A binder for this site on an archaeal acyltransferase faces a mixed chemical problem. The site is largely helical, with greasy side chains among lysines and glutamates, so covering the nonpolar surface also means accommodating charges that prefer water.

Target sequence: MVEDNVIIGGGVIILPDITIKENSVIAAGSIVTKDVPSDTVVSGFPAKFMMTRKEYEAKKKLFIESKQHKRNKP

Starting nanobody: QVQLVESGGGLVQAGGSLRLSCAASGFISSNSIMYWYRQAPGKEREWVAAIHWDNGYTRYADSVKGRFTISRDNAKNTVYLQMNSLKPEDTAVYYCNVDQWRGDLPLASYWGQGTQVTVSA

Computed backbone of the complex, before any changes:
Amino acid sequence: MVEDNVIIGGGVIILPDITIKENSVIAAGSIVTKDVPSDTVVSGFPAKFMMTRKEYEAKKKLFIESKQHKRNKP
Amino acid sequence: QVQLVESGGGLVQAGGSLRLSCAASGFISSNSIMYWYRQAPGKEREWVAAIHWDNGYTRYADSVKGRFTISRDNAKNTVYLQMNSLKPEDTAVYYCNVDQWRGDLPLASYWGQGTQVTVSA
């Protein structure tokens, strides 16, 4: 079962009878062998906690900003 | 797999300076962002600074702007934090962190073991 606002990366494998709780993120290439708690980012094989959803959103914003620059910040 | 080792911590008087190093082993992709975090006793870990590995884009927490400078040396697989005008409230264990990205999703995140910085009044 996959709950609301879940992001699943490419190439993810989810075993049977697993719940992916709301607002979680599954990093690309992960193998999910246990239920995923809400508001977490998991990665790997087996998938394990990487960071909170809040940390991910902050890091994603910075990552996007960094791609828009040619040099160190003005 | 990436391993990170911080160094350069120590005891310094307020107003002093320290330079931290974070040596990485393993491949650091061009889409990686390297971070400094710190954690004081009894407090949550807080973000300090970030640098994009390839293009050198930097960001700083408001509490350290103008005092701390993050830099990298790609040839040595190393990130630095120059800390100037140190204050007692900068006392913490400083951690190096790297995120690797594929598209808009994190692929991996690695942490060092930390280095202690103590700033005496």
């Amino acid at each position: 079962m996959v709950e609301d606002n879940v992001i699943i990366g490419g190439g993810v494998i989810i075993l049977p009878d697993i719940t992916i709780k709301e607002n979680s993120v599954i990093a690309a290439g992960s193998i999910v062998t246990k239920d995923v708690p809400s508001d977490t980012v998991v990665s790997g094989f087996p998938a394990k906690f990487m960071m909170t959803r809040k940390e991910y959103e902050a890091k994603k914003k910075l990552f996007i900003e960094s791609k828009q620059h040619k040099r160190n910040k003005p | 797999q990436v391993q990170l080792v911080e160094s350069g911590g120590g005891l310094v008087q307020a107003g002093g300076s320290l330079r931290l190093s974070c040596a990485a082993s393993g491949f650091i992709s061009s889409n990686s962002i390297m971070y400094w975090y710190r954690q004081a006793p009894g407090k949550e870990r807080e973000w300090v600074a970030a640098i994009h590995w390839d293009n050198g884009y930097t960001r700083y927490a408001d509490s350290v702007k103008g005092r701390f400078t993050i830099s990298r040396d790609n040839a040595k697989n190393t990130v630095y934090l120059q800390m100037n005008s140190l204050k007692p409230e900068d006392t913490a264990v400083y951690y190096c962190n790297v995120d690797q990205w594929r598209g808009d999703l994190p692929l991996a995140s690695y942490w060092g073991q930390g280095t202690q910085v103590t700033v005496s009044a």

All structures and outcomes here are computed, by predicting each complex and scoring its interface, and none is confirmed by experiment. Numbering is sequential along each chain. Each mutant is compared with the parent sequence, the best nanobody so far.

## Mutant 1

N55R+T58W, in CDR2, is favored by the calculation and becomes the parent sequence. N55 hydrogen-bonds to the backbone of target S66, whereas the longer arginine reaches the backbone of H69 and lies along K67, K70 and R71, despite the like charges. Binder D54 and G56 gain backbone hydrogen bonds to this target loop. W58 finds no steady partner, though its contribution cannot be separated.

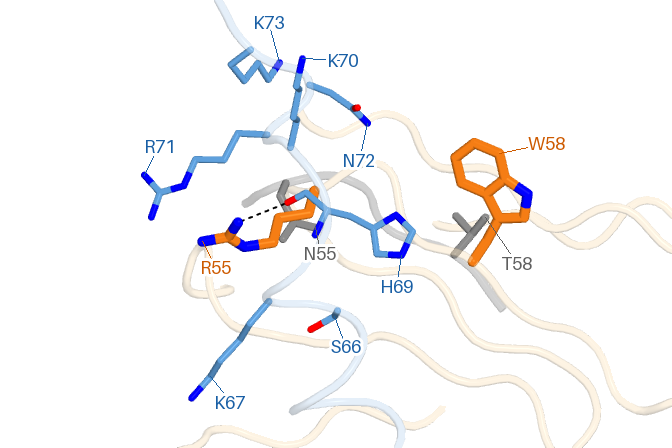
N55R+T58W near target S66, K67 and H69 to K73, with old side chains gray, new ones orange and target residues blue. Throughout, dashed lines are the polar contacts of just the one model drawn; the discussion ignores those that don't recur across predictions.

## Mutant 2

For Y35V+N97Q+G103H, the predicted effect is strongly negative. In the parent sequence, Y35 of CDR1 rests against target K59, N97 of CDR3 hydrogen-bonds to it, and G103 grazes target F63. The mutant cannot be placed reliably, so disruption around the lysine is only a plausible explanation.

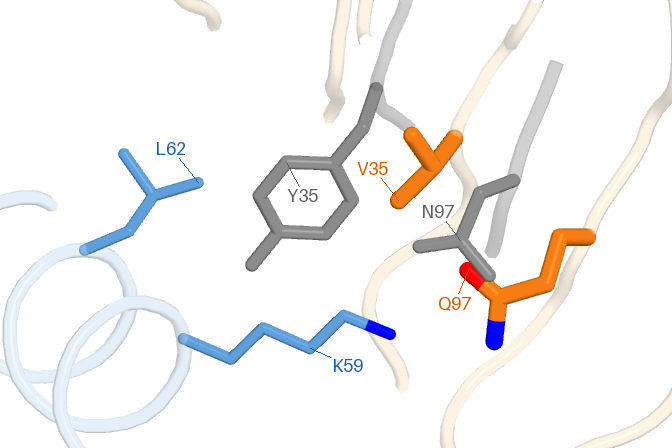
Y35V+N97Q beside target K59 and L62.

## Mutant 3

R55Q+G56S underperforms in silico. Glutamine keeps none of the arginine's steady contacts. Binder G56 makes backbone hydrogen bonds with target H69, K70 and N72, and serine retains only the first. CDR2 seems to fit this loop less well, despite a new salt bridge from binder D54 to target K70.

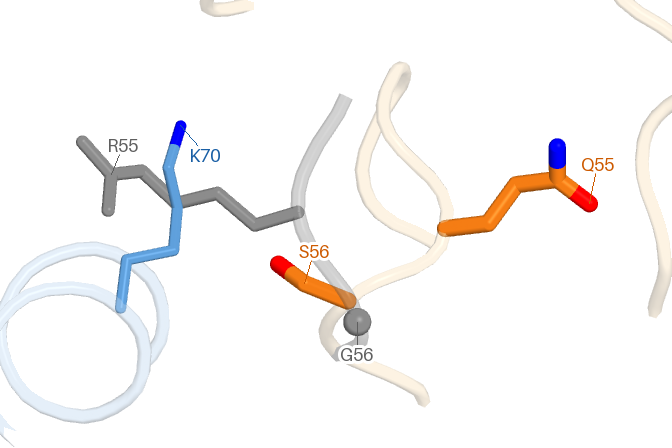
R55Q+G56S near target K70, with the old binder overlaid on the new pose.

## Mutant 4

With D54E+L105I, predicted binding is reduced. Binder D54 forms a salt bridge with target R71 and a backbone hydrogen bond with N72. Glutamate, equally charged but one carbon longer, keeps neither. In CDR3, isoleucine only brushes target I7, where leucine packed. Either change in shape could be responsible.

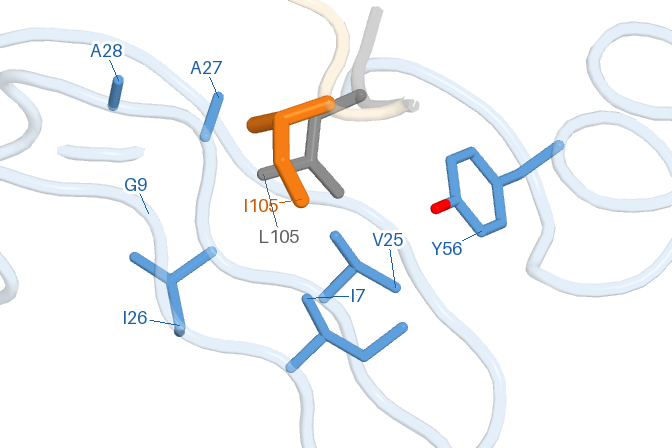
L105I among target I7, A27, A28 and Y56.

## Mutant 5

I33F+L107T is superior by the score and is carried forward. In CDR1, phenylalanine keeps the contacts with target L62 and F63 and extends to S66, plausibly covering the helix more fully. Binder position 107 bonds to target S43 through its backbone, which threonine does as leucine did. The contacts point to F33, but neither edit is tested alone.

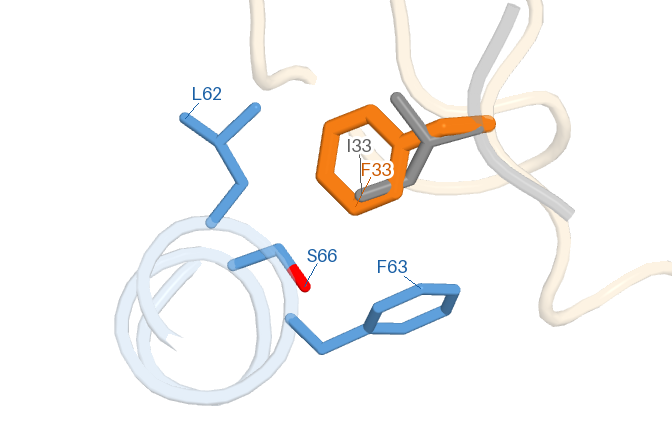
I33F against target L62, F63 and S66.

## Mutant 6

H52D+R59F leaves predicted binding essentially unchanged, and the parent sequence stays. In CDR2, aspartate adds a hydrogen bond to target S66 and a salt bridge with K67, while phenylalanine spreads from target L62 to E65 and S66. Binder D54 loses contacts with target R71 and N72, which may offset these gains.

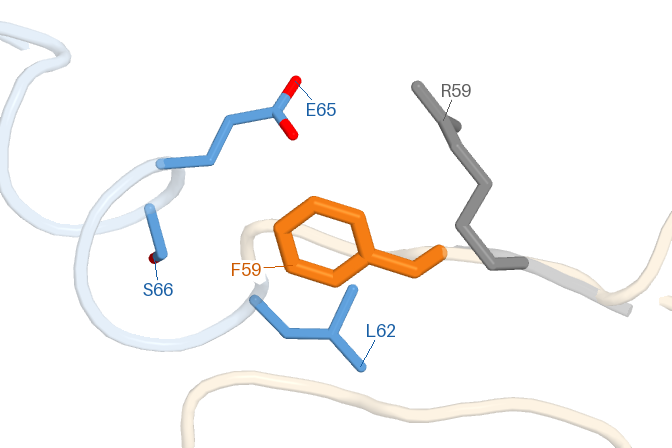
R59F beside target L62, E65 and S66.

## Mutant 7

N31Q+Y57F is about level by the score and is not kept. Either amide at binder position 31 merely skims target F63. Removing the hydroxyl of binder Y57 costs a hydrogen bond to target E65, but the ring still covers E65, S66 and H69. A new salt bridge from binder R59 to target E65 may compensate.

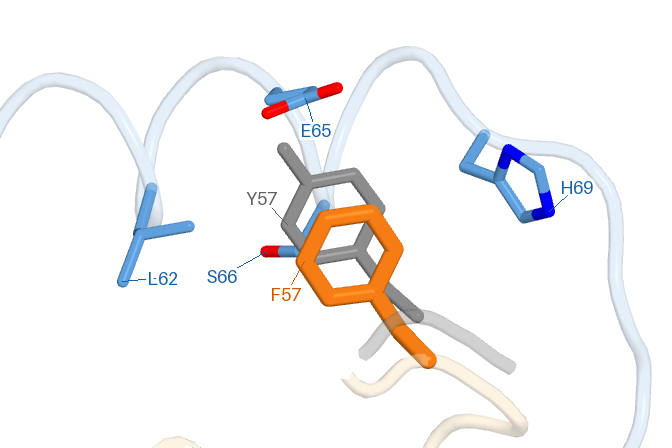
Y57F near target L62, E65, S66 and H69.

## Mutant 8

D54P+Y57P is heavily disfavored by the calculation. Both CDR2 positions lose all steady contact, 54 with target R71 and N72, and 57 with L62, E65, S66 and H69. Proline restricts the backbone and lacks an amide hydrogen, so two of them probably distort the loop.

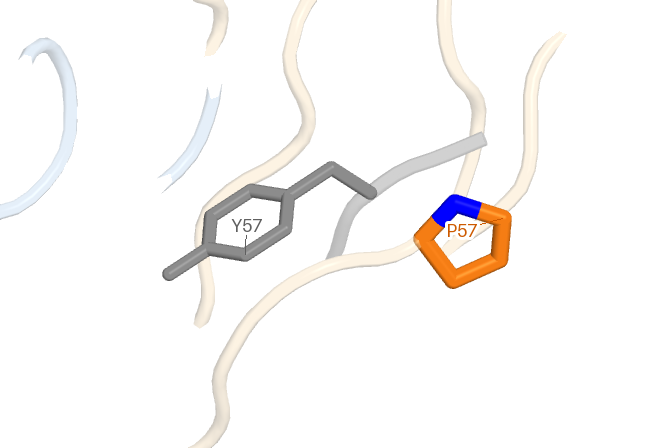
Y57P with the old binder overlaid on the new pose and no target residue near enough to draw.

## Mutant 9

H52D+R59F+D99T outperforms in silico and becomes the parent sequence. Binder D52 again hydrogen-bonds to target S66, and F59 covers target L62, E65 and S66. That pair was neutral in mutant 6, so D99T makes the difference in this background. In CDR3, it trades a salt bridge with target K59 for a hydrogen bond. A neutral hydroxyl may satisfy the lysine while costing less to remove from water than a carboxylate.

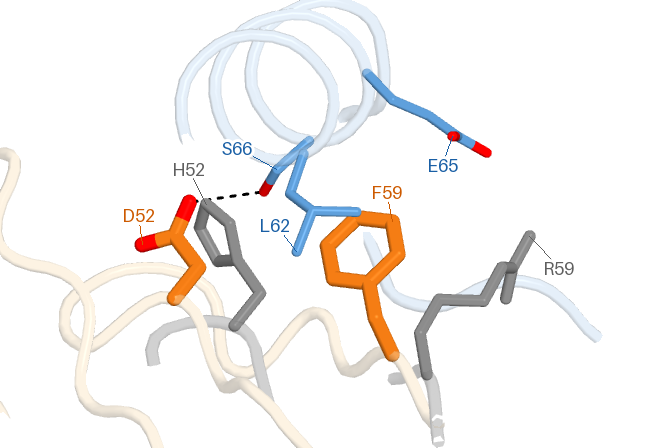
H52D+R59F beside target L62, E65 and S66.

## Mutant 10

D52H+L105F sharply reduces predicted binding. Histidine gives up the hydrogen bond to target S66. Phenylalanine packs against target I7, G9, V25 and A27 in place of Y56, while binder D104 loses its salt bridge to target K60 and T107 its bond to target S43. The larger ring may pull CDR3 out of position.

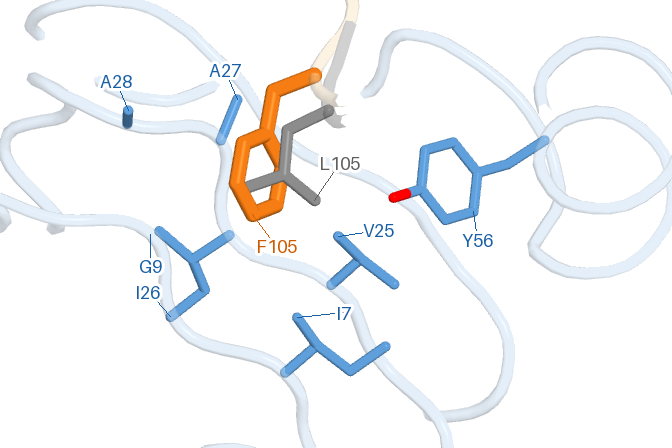
L105F among target I7, G9, V25, A27 and Y56.

## Mutant 11

Y35N+D52E+S109R is far inferior by the score. The edits span all three CDRs, replacing residues that meet target K59, S66 and M50, respectively. No trustworthy model of the complex emerges, so contacts cannot say which matters most.

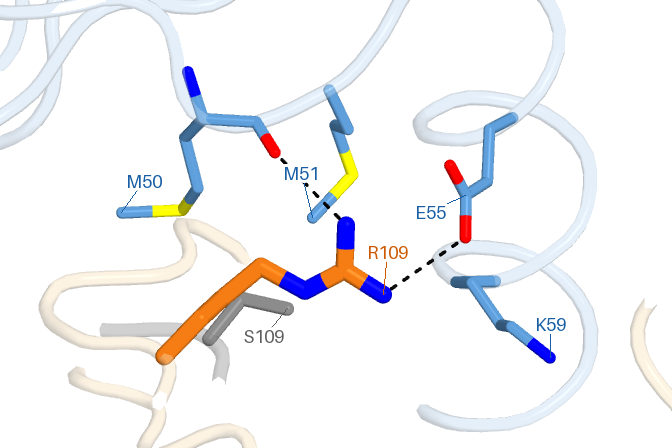
S109R near target M50, M51, E55 and K59.

## Mutant 12

The predicted effect of P106A+S109R is strongly negative. In the parent sequence, P106 sits against target M50, M51 and Y56, and S109 touches target M50. The mutant's placement is uncertain. Losing proline's rigid nonpolar ring could hurt CDR3, as could crowding the methionine with arginine.

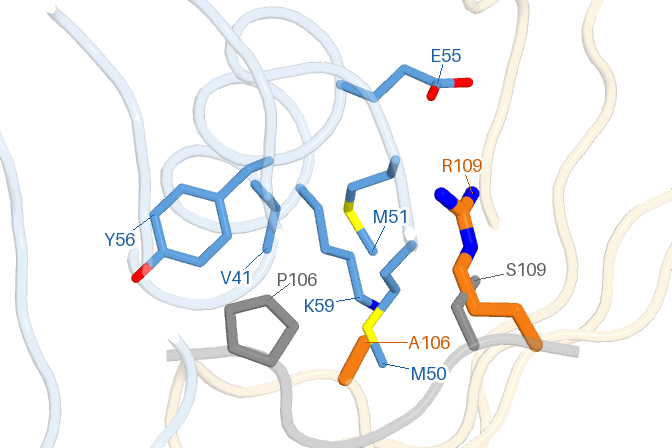
P106A+S109R near target M50, M51 and Y56.

## Mutant 13

D52Y+S109V underperforms by a wide margin in silico. Tyrosine touches target S66 without the aspartate's hydrogen bond, and valine still meets target M50. As in mutant 10, the links from binder D104 and T107 to target K60 and S43 disappear, suggesting that CDR3 shifts.

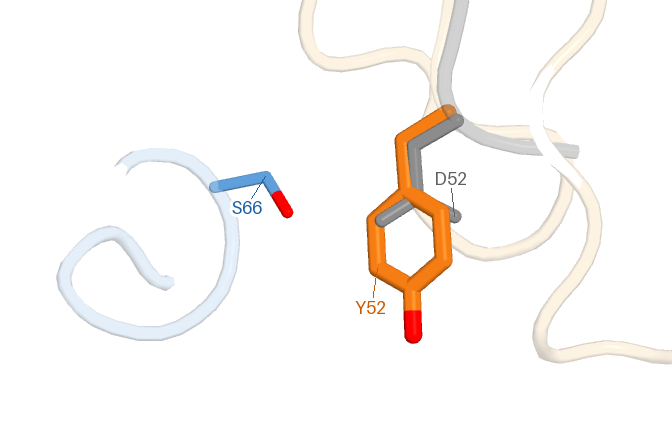
D52Y beside target S66.

## Mutant 14

R55Y+T99L is disfavored by the calculation. Tyrosine leans on target K70, abandoning arginine's bond to the S66 backbone. Leucine touches target M51 and K59 but cannot hydrogen-bond to the lysine. The added packing apparently does not repay the lost polar bonds.

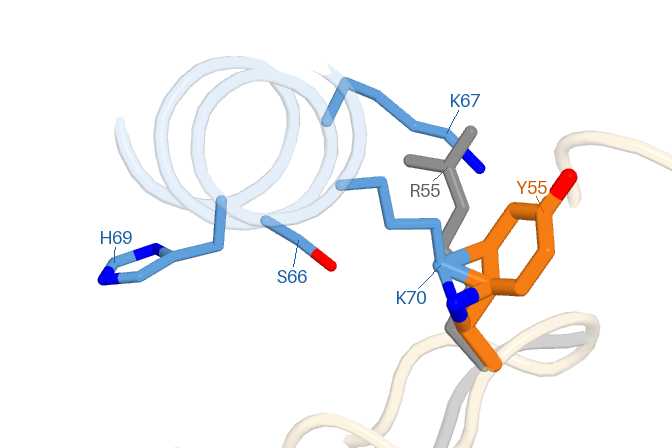
R55Y near target S66, K67, H69 and K70.

## Mutant 15

Y57F+G103P is inferior by the score. Binder Y57 now hydrogen-bonds to target H69, and phenylalanine loses that bond along with packing on S66 and R71. Proline, like glycine, hardly reaches target F63, but its neighbor D104 lets go of target K60. Y57F was tolerated in mutant 7 with different contacts, so proline cannot take sole blame.

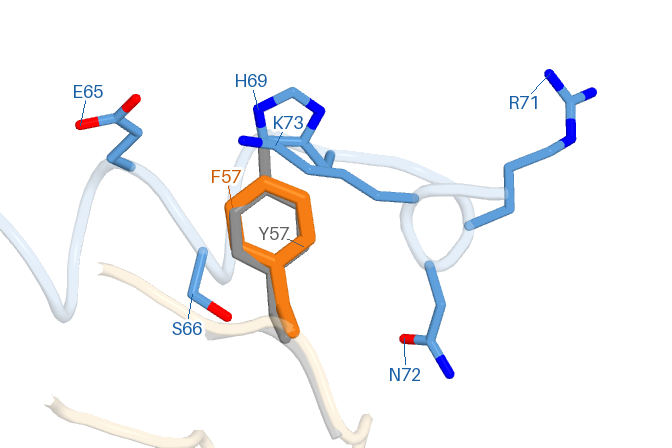
Y57F near target S66, H69, R71, N72 and K73.

## Mutant 16

With G56T+Y57R+F59P, predicted binding is greatly reduced. Binder position 56 stays marginal, arginine loses all the tyrosine's steady contacts, and proline keeps only target L62. Removing both rings while constraining the backbone probably dismantles much of the CDR2 contact surface.

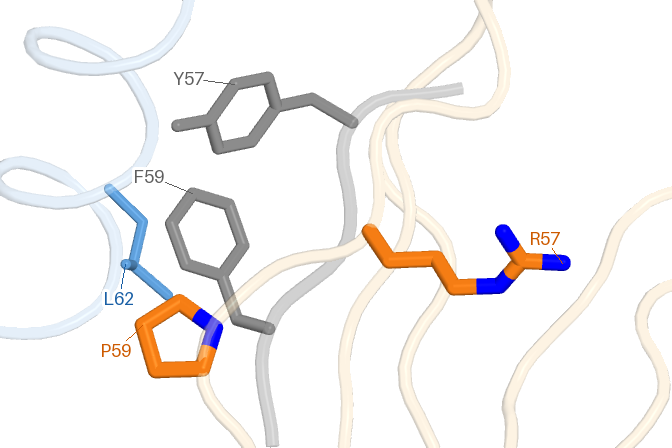
Y57R+F59P near target L62, with the old binder overlaid on the new pose.

## Mutant 17

T99G+G103K has a negative predicted effect. Glycine removes the hydrogen bond to target K59, while binder position 103 still only grazes target F63. The missing hydroxyl is the likelier cause, consistent with mutant 14, although neither mutant isolates it.

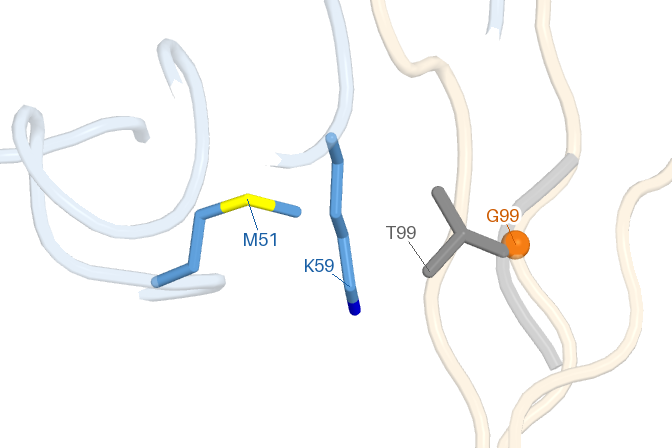
T99G beside target M51 and K59.

## Mutant 18

Y57K+D104W performs about the same in silico and is not adopted. Of the tyrosine's partners, lysine keeps only target S66. Tryptophan loses the salt bridge to target K60, but preserves the backbone bond to Y56 and gains packing on F63. That nonpolar contact may balance the losses.

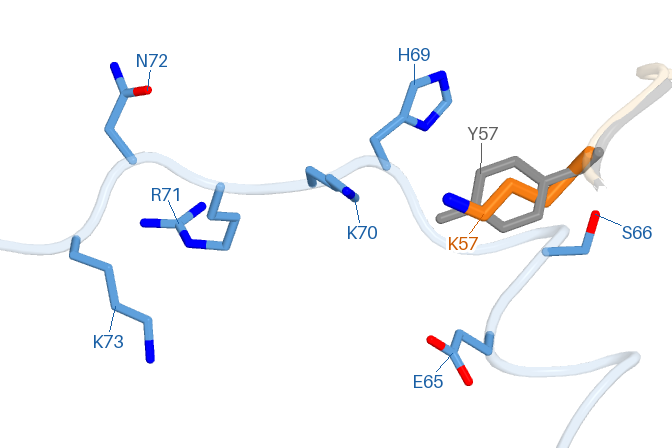
Y57K near target E65, S66 and H69 to K73.

## What the predictions favor

The best design is mutant 9, far superior to the start by the score, with a confidently modelled interface. It carries I33F+H52D+N55R+T58W+R59F+D99T+L107T.

Final sequence: QVQLVESGGGLVQAGGSLRLSCAASGFISSNSFMYWYRQAPGKEREWVAAIDWDRGYWFYADSVKGRFTISRDNAKNTVYLQMNSLKPEDTAVYYCNVTQWRGDLPTASYWGQGTQVTVSA

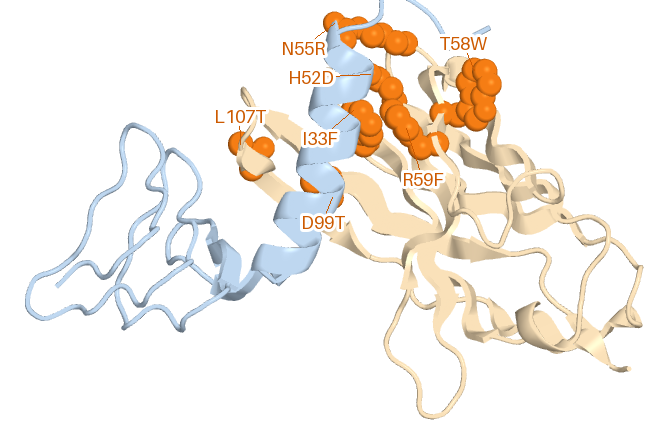
The final complex, with the target pale blue, the binder pale orange and side chains that differ from the start as orange spheres.

The predictions favor aromatic cover for the target helix: binder F33, W47 and F59 around target L62, and F33 and W101 over target F63. Target K59 is best served by the rings of binder Y35, Y37 and W101 together with neutral hydrogen-bonding partners, N97 and T99. Threonine over aspartate at 99 is the best isolated preference.

In CDR2, the calculation favors a short acceptor at 52 and arginine at 55, both bonding to target S66, with glycine at 56. Binder Y57 spans the adjoining target loop, though it can sometimes be replaced. In CDR3, the favored arrangement keeps L105 on target Y56, P106 and a small S109 against target M50, and backbone bonds from 104 and 107 to target Y56 and S43.

The changes to avoid, all judged from combined edits, are prolines in CDR2, smaller residues at 35, bulkier ones at 105 or 109, and side chains at 99 that cannot hydrogen-bond. Extra packing is generally disfavored when it comes at the cost of these hydrogen bonds.